Fitting a minibinder to a bacterial glycerophosphodiester phosphodiesterase

A phenylalanine marked the site on this target, a glycerophosphodiester phosphodiesterase from Gammaproteobacteria. It lay on a short strand, near a loop histidine and a helix bearing both greasy and charged side chains.

Target sequence: MQMGIGPDYHMLIEETSQPGNIKLTGMVQDAQQNKLVVHPYTVRSDKLPEYTPDVNQLYDALYNKAGVNGLFTDFPDKAVKFLNKE

Starting minibinder, 68 residues: MKKYIILSPDPKNLNGFTVSLYDPATGSTKTGHAKTQEEALELARKLIRDNLSPDDPDGSFAFEVEKR

In silico complex, binder last:
């Protein structure tokens, strides 16, 4: 049985982050310590935050730095490509 | 009401995925397996084509991609 949360991904990364310097809010760690999986929404390659100027940097920030279990995205081809190059 | 396409890495196949269509209106799940990234994306497109509603011919689908 797997319980989880689906937050807006903006809640996982501090607004003060910059390219190459991603700062985490700690929400993923808190959820996972309580045995919850984290699946944020929505990564859009055509509407990226300033701290990740290309979509692969955002996938990296969420999948690898924040450590989310999965994510919602409007471009699943880009997400699977990212994961397969890891 | 959106339907969900879920791509999940297959632990038994390095480049493979389980691709599922979940329809929350009916609670039904349709699942397929793909051995490559390209097959997984094609299976996702096929699931979308085969499950379009007459009342929503453009379809309303959300995509989730899980990490292994």

All structures and binding outcomes here were computed, and none was measured by experiment.

The binder's fourth strand ran alongside the target's strand, with binder F63, V65 and K67 making backbone hydrogen bonds to target T73, L71 and N69, respectively. Binder Y4 and E64 rested against target F72, while binder F17, Q37 and L41 gathered around V80 on the target helix. Each trial altered the best design so far, initially this one.

Trial 1 made the substitution R68K, and the model rated the variant as good a binder as the start. The binder's terminal arginine had only grazed target L83 and E86, and lysine made no lasting contact, so there was apparently little to lose. Arginine stayed.

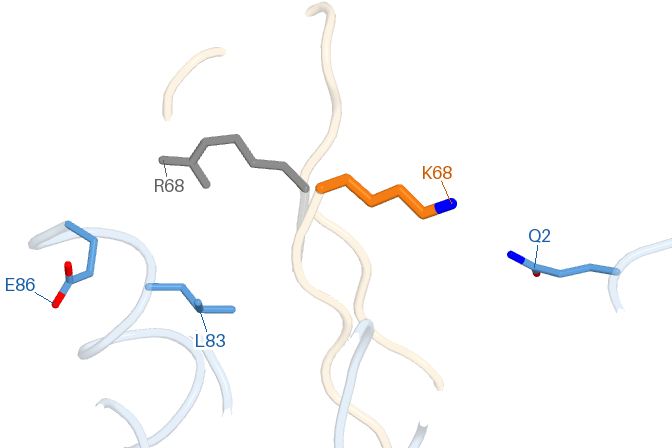
R68K near target L83 and E86, with the old side chain gray, the new one orange and target residues blue. Only one of the repeated predictions is pictured each time, with dashes for its possible hydrogen bonds; the text goes by what most predictions agree on, which may be fewer bonds.

Trial 2 introduced F17A/A62V, with a negative predicted effect on binding. On the binder's second strand, F17 had covered target V80 and N84, which alanine could not reach. V62 settled against target F72, but binder Q37 lost touch with target K81. Removing the ring was a plausible cause, although the pair could not be separated. Both were dropped.

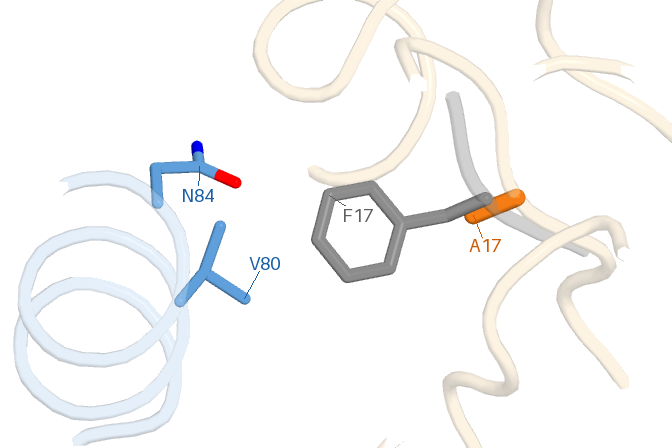
F17A with target V80 and N84.

In trial 3, L7M brought no change in predicted affinity. Leucine on the binder's first strand had brushed target P76 and V80, and the longer methionine packed against V80. Closer contact earned no advantage, and leucine remained.

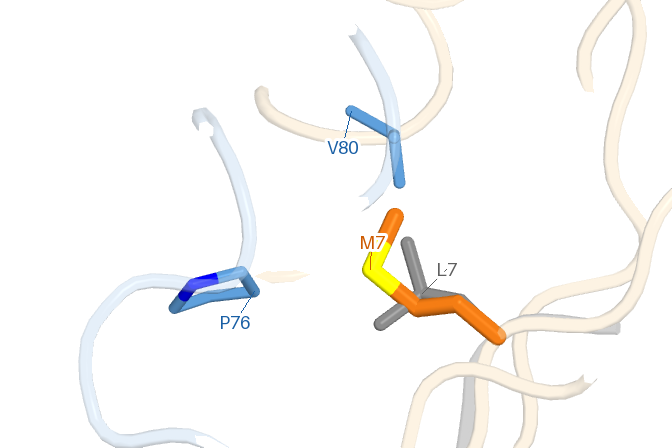
L7M with target P76 and V80.

In trial 4, E66I seemed neutral for modelled binding. The fourth-strand glutamate had leaned on target H39, which isoleucine only skimmed. Binder K67 gained contacts with target N64 and L83, while binder F17 lost target N84. These shifts may have cancelled, and the substitution was set aside.

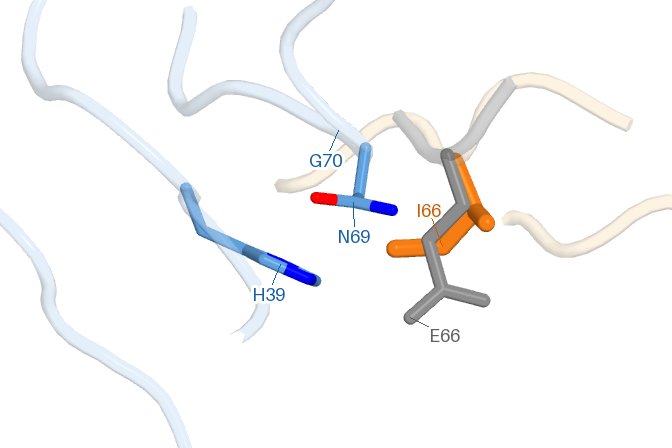
E66I with target H39, N69 and G70.

Trial 5, Q37L/A62I, gave what was predicted to be a far worse binder. Q37, on the binder helix, had packed against target V80 and K81 and hydrogen-bonded to N84; A62 had scarcely met target F72. Leucine cannot form that hydrogen bond, and isoleucine adds bulk, but the model found no reliable pose from which to apportion blame. Neither was kept.

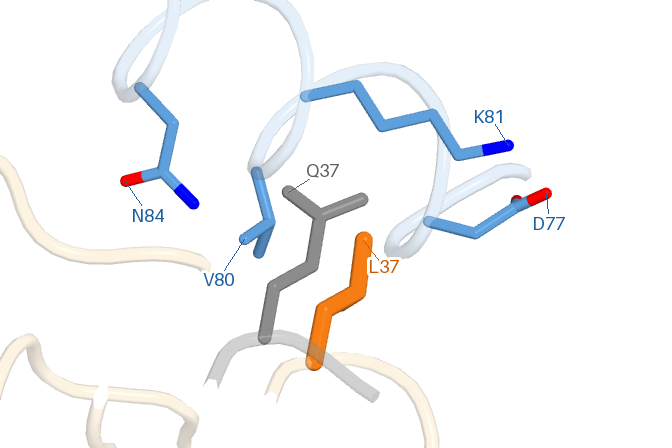
Q37L with target D77, V80, K81 and N84.

Trial 6 combined F17L/Q37F, which the model judged weaker than the best design so far. L17 lost the ring's contacts with target V80 and N84. F37 lay against target P76, D77 and V80, giving up glutamine's bond to N84. Either loss could have outweighed the new packing, and the pair was discarded.

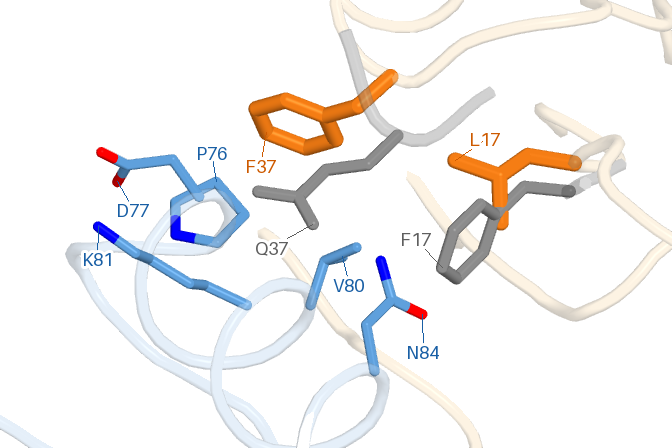
F17L/Q37F with target P76, D77, V80, K81 and N84.

Trial 7 made A44K, and its computed effect on binding was positive. Alanine on the binder helix had made no steady contact, whereas lysine reached target D77 and formed a salt bridge. Binder K67 also gained packing on target L83. Pairing opposite charges was the likeliest explanation, and A44K was carried forward.

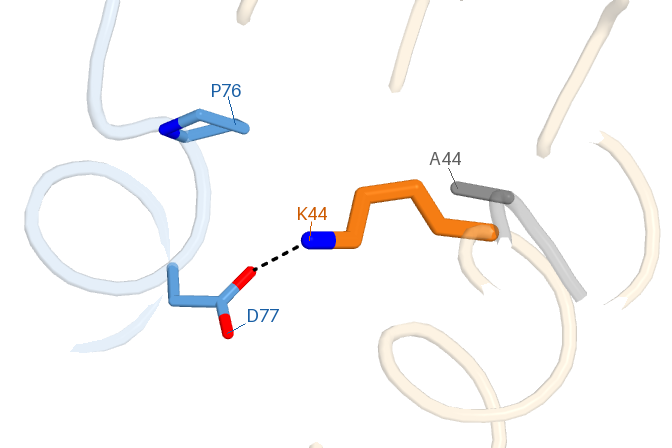
A44K with target P76 and D77.

In trial 8, A62R left predicted affinity level with that of the A44K design. Alanine on the fourth strand had no lasting contact here, and arginine merely brushed target Y41 and T42, apparently too lightly to matter. The best design so far stood.

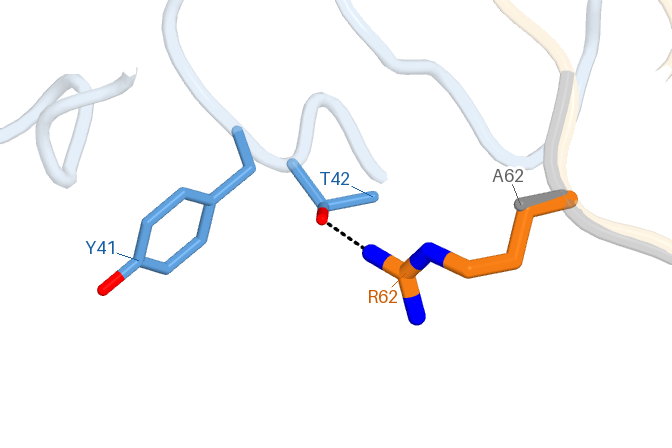
A62R with target Y41 and T42.

In trial 9, F63A appeared to hurt modelled binding severely. Binder F63 had joined its backbone to target T73 and packed against P76; with alanine, no dependable pose emerged. Alanine retains the same backbone groups, which suggested that the ring helped seat the strand or support the binder's fold. Phenylalanine stayed.

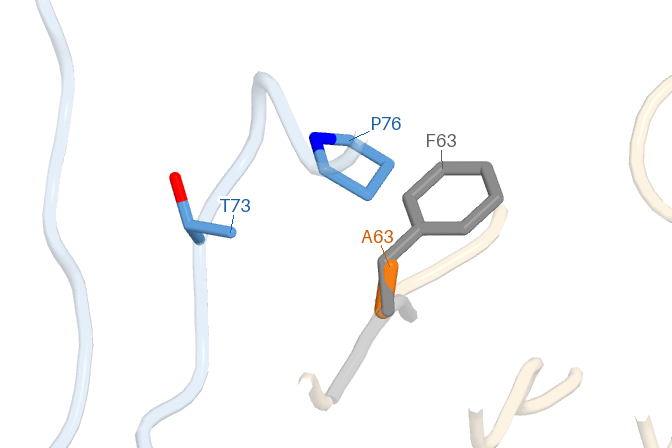
F63A with target T73 and P76.

Trial 10, K67E, produced a much poorer predicted binder. Just beyond the fourth strand, lysine had packed on target Y63 and L83 and hydrogen-bonded to the Y63 backbone, besides pairing with N69. The variant could not be placed with confidence. Glutamate is shorter and its side chain cannot donate a hydrogen bond to a backbone carbonyl, which may explain the result. It was rejected.

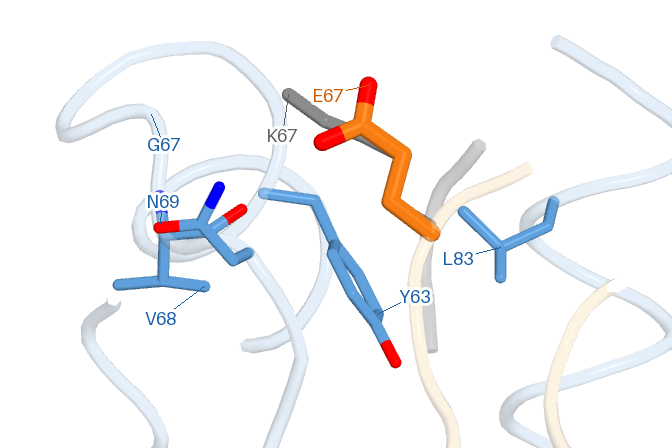
K67E with target Y63, G67, V68, N69 and L83.

Trial 11 introduced V65F/K67I, which the model rated far weaker than the best design so far. Binder V65 had made backbone bonds to target Y63 and L71 while nestling against P76, A79 and V80. Phenylalanine may have crowded that space, and isoleucine lacked the amino group of K67. No credible pose remained to distinguish these explanations, and both substitutions were dropped.

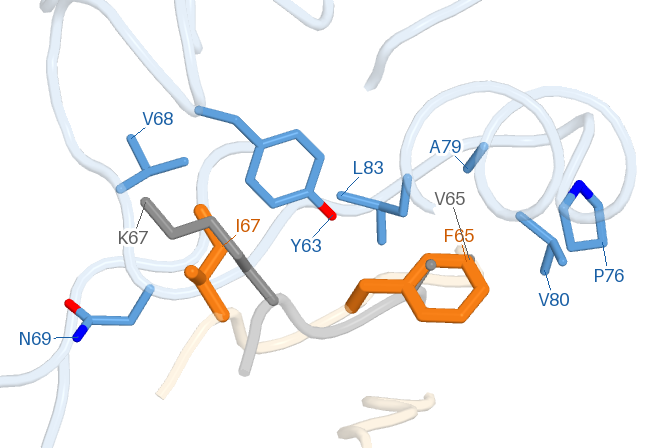
V65F/K67I with target Y63, V68, N69, P76, A79, V80 and L83.

Trial 12, L7E/E64H, had a strongly negative predicted effect. In the A44K design, binder L7 packed on target V80, while E64 hydrogen-bonded to target H39 and lay against F72. The variant had no trustworthy pose. Placing a charge beside greasy V80 could have been costly, but the histidine might also have contributed. Neither was adopted.

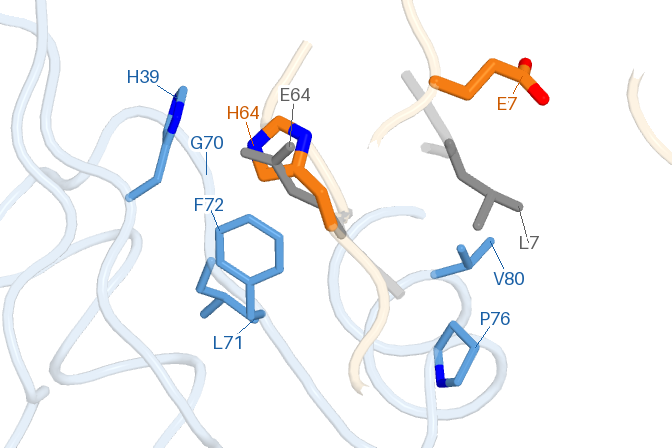
L7E/E64H with target H39, G70, L71, F72, P76 and V80.

In trial 13, E64I showed no change in computed affinity. Isoleucine kept the packing on target F72 but lost H39. Elsewhere, binder E66 took up a hydrogen bond to H39, K44 met target P76, and A62 met F72. The bond from position 64 thus looked replaceable, but the variant was not kept.

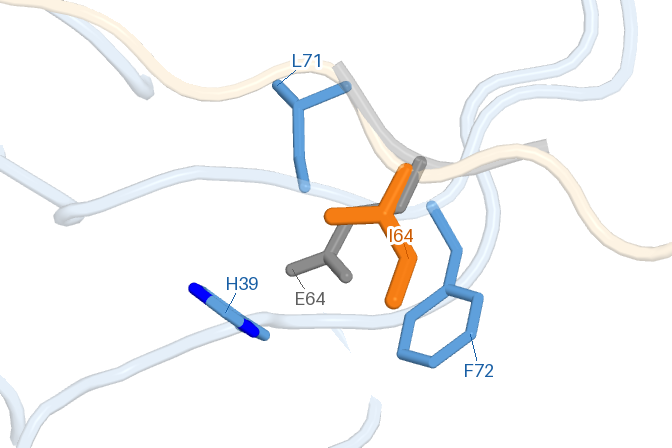
E64I with target H39, L71 and F72.

In trial 14, E64L seemed to help modelled binding. Leucine traded glutamate's hydrogen bond for packing across target H39, G70, L71 and F72. Binder L7 and V65 lost contact with target V80, and E66 switched from packing on H39 to hydrogen-bonding with it. That bond and a new contact from K44 to target P76 had also appeared with isoleucine, so the gain probably reflected leucine's shape, which branches farther from the backbone and covered more of this patch. E64L joined A44K.

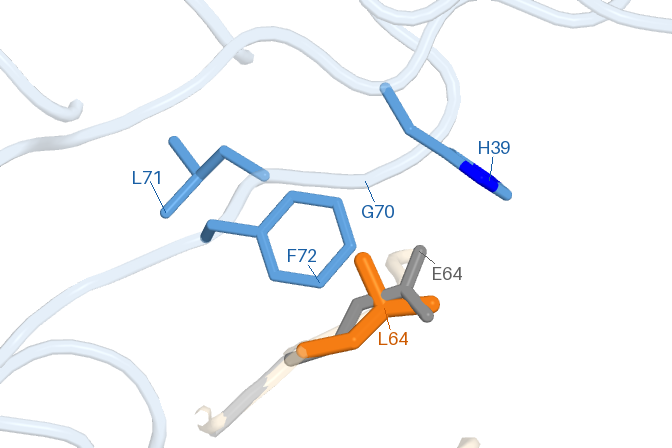
E64L with target H39, G70, L71 and F72.

Trial 15, E66R, was predicted to be a neutral change. Arginine preserved a hydrogen bond to target H39 and added packing on H39 and G70. The position seemed indifferent to the sign of its charge, and glutamate remained.

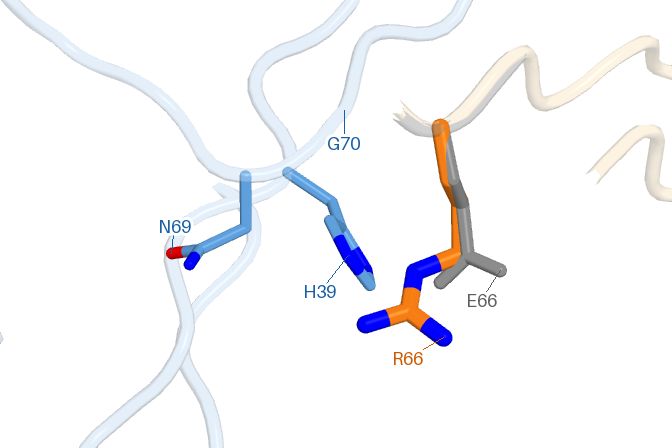
E66R with target H39, N69 and G70.

Trial 16 made F63Y, and the model scored it level with the best design so far. Tyrosine kept the backbone pairing with target T73 and the packing on P76. Set beside the alanine result, this suggested that the ring mattered and a hydroxyl added little. Phenylalanine was retained.

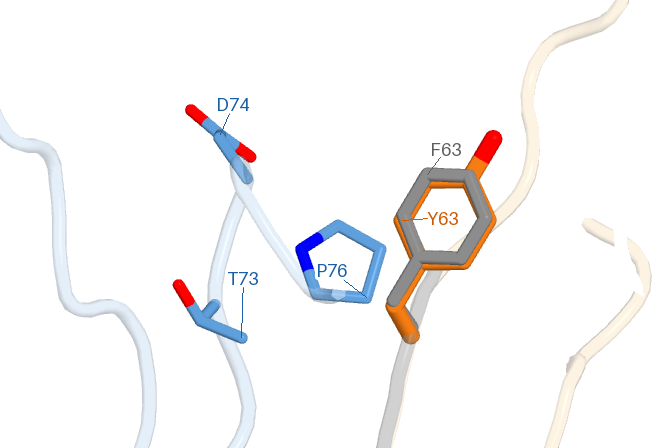
F63Y with target T73, D74 and P76.

Trial 17 combined F17W/A62R, with a positive effect on predicted binding. Tryptophan packed on target V80 as phenylalanine had, and position 62 had no steady contact before or after, so the contacts did not explain the gain. A62R alone had been neutral in an earlier design, which pointed tentatively to the larger ring. Both were carried forward.

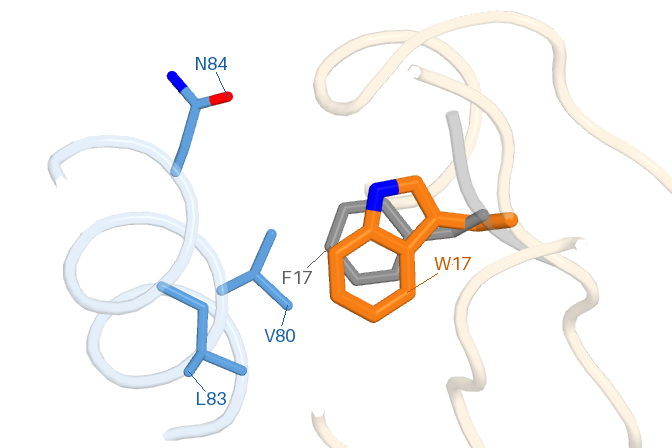
F17W with target V80, L83 and N84.

In trial 18, K30I left expected affinity unchanged. Neither lysine nor isoleucine at this position on the binder's third strand made a lasting contact with the target. Lysine stayed.

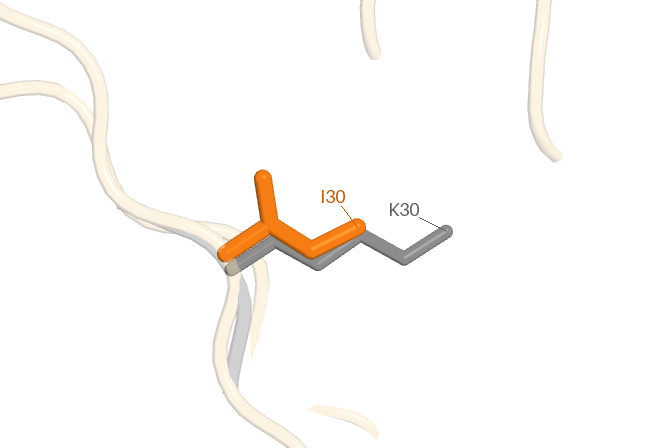
K30I, with no target residue close enough to draw.

In trial 19, E66K seemed neutral for computed binding. Glutamate had hydrogen-bonded to target H39 and packed on G70, whereas lysine only skimmed them, along with N69 and L83. Those contacts appeared dispensable, and the substitution was not adopted.

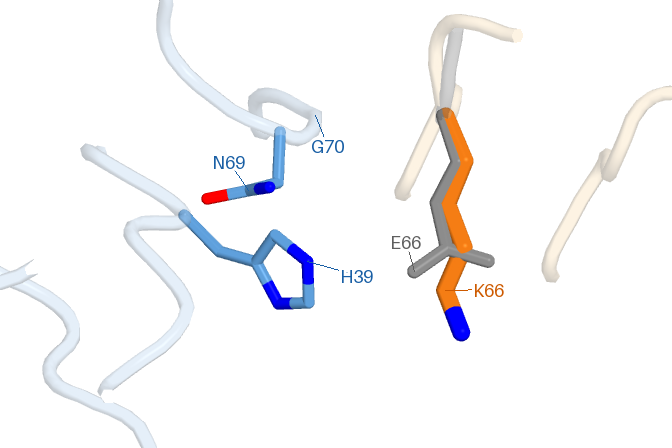
E66K with target H39, N69 and G70.

The best design overall carried F17W/A44K/A62R/E64L. It was predicted to bind far better than the start, with a confidently modelled interface in which binder R45 also formed a salt bridge to target D77.

Final sequence: MKKYIILSPDPKNLNGWTVSLYDPATGSTKTGHAKTQEEALELKRKLIRDNLSPDDPDGSFRFLVEKR

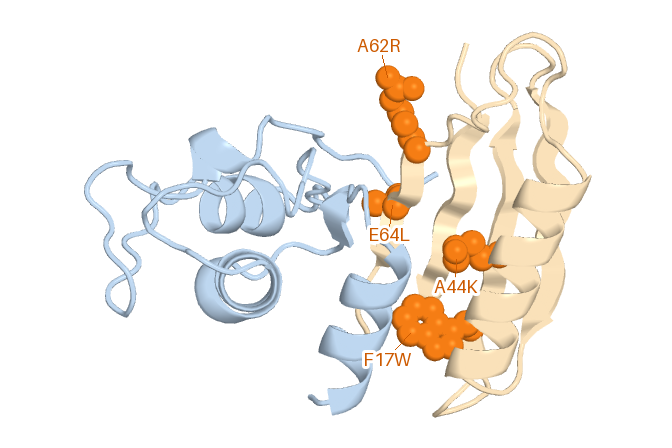
The final complex, with the target pale blue, the binder pale orange and side chains that differ from the start as orange spheres.

The predictions favored a binder strand paired with target N69, L71 and T73. Along it, they favored an aromatic ring at binder position 63 against target P76, leucine at 64 across target H39 and F72, and lysine at 67 reaching target Y63. Valine at 65 fitted against target P76 and A79, although its only replacement came in a pair. Facing the target helix, the preferred binder had lysine at 44 for D77 and, on less direct evidence, a large aromatic at 17 over V80 and glutamine at 37 bonding to N84.

Binder positions 30, 66 and 68 tolerated the substitutions tried. The clearest things to avoid were alanine at 63 and glutamate at 67. Paired substitutions also counselled against smaller side chains at 17, hydrophobic ones at 37, a bulky ring at 65 and a negative charge at 7.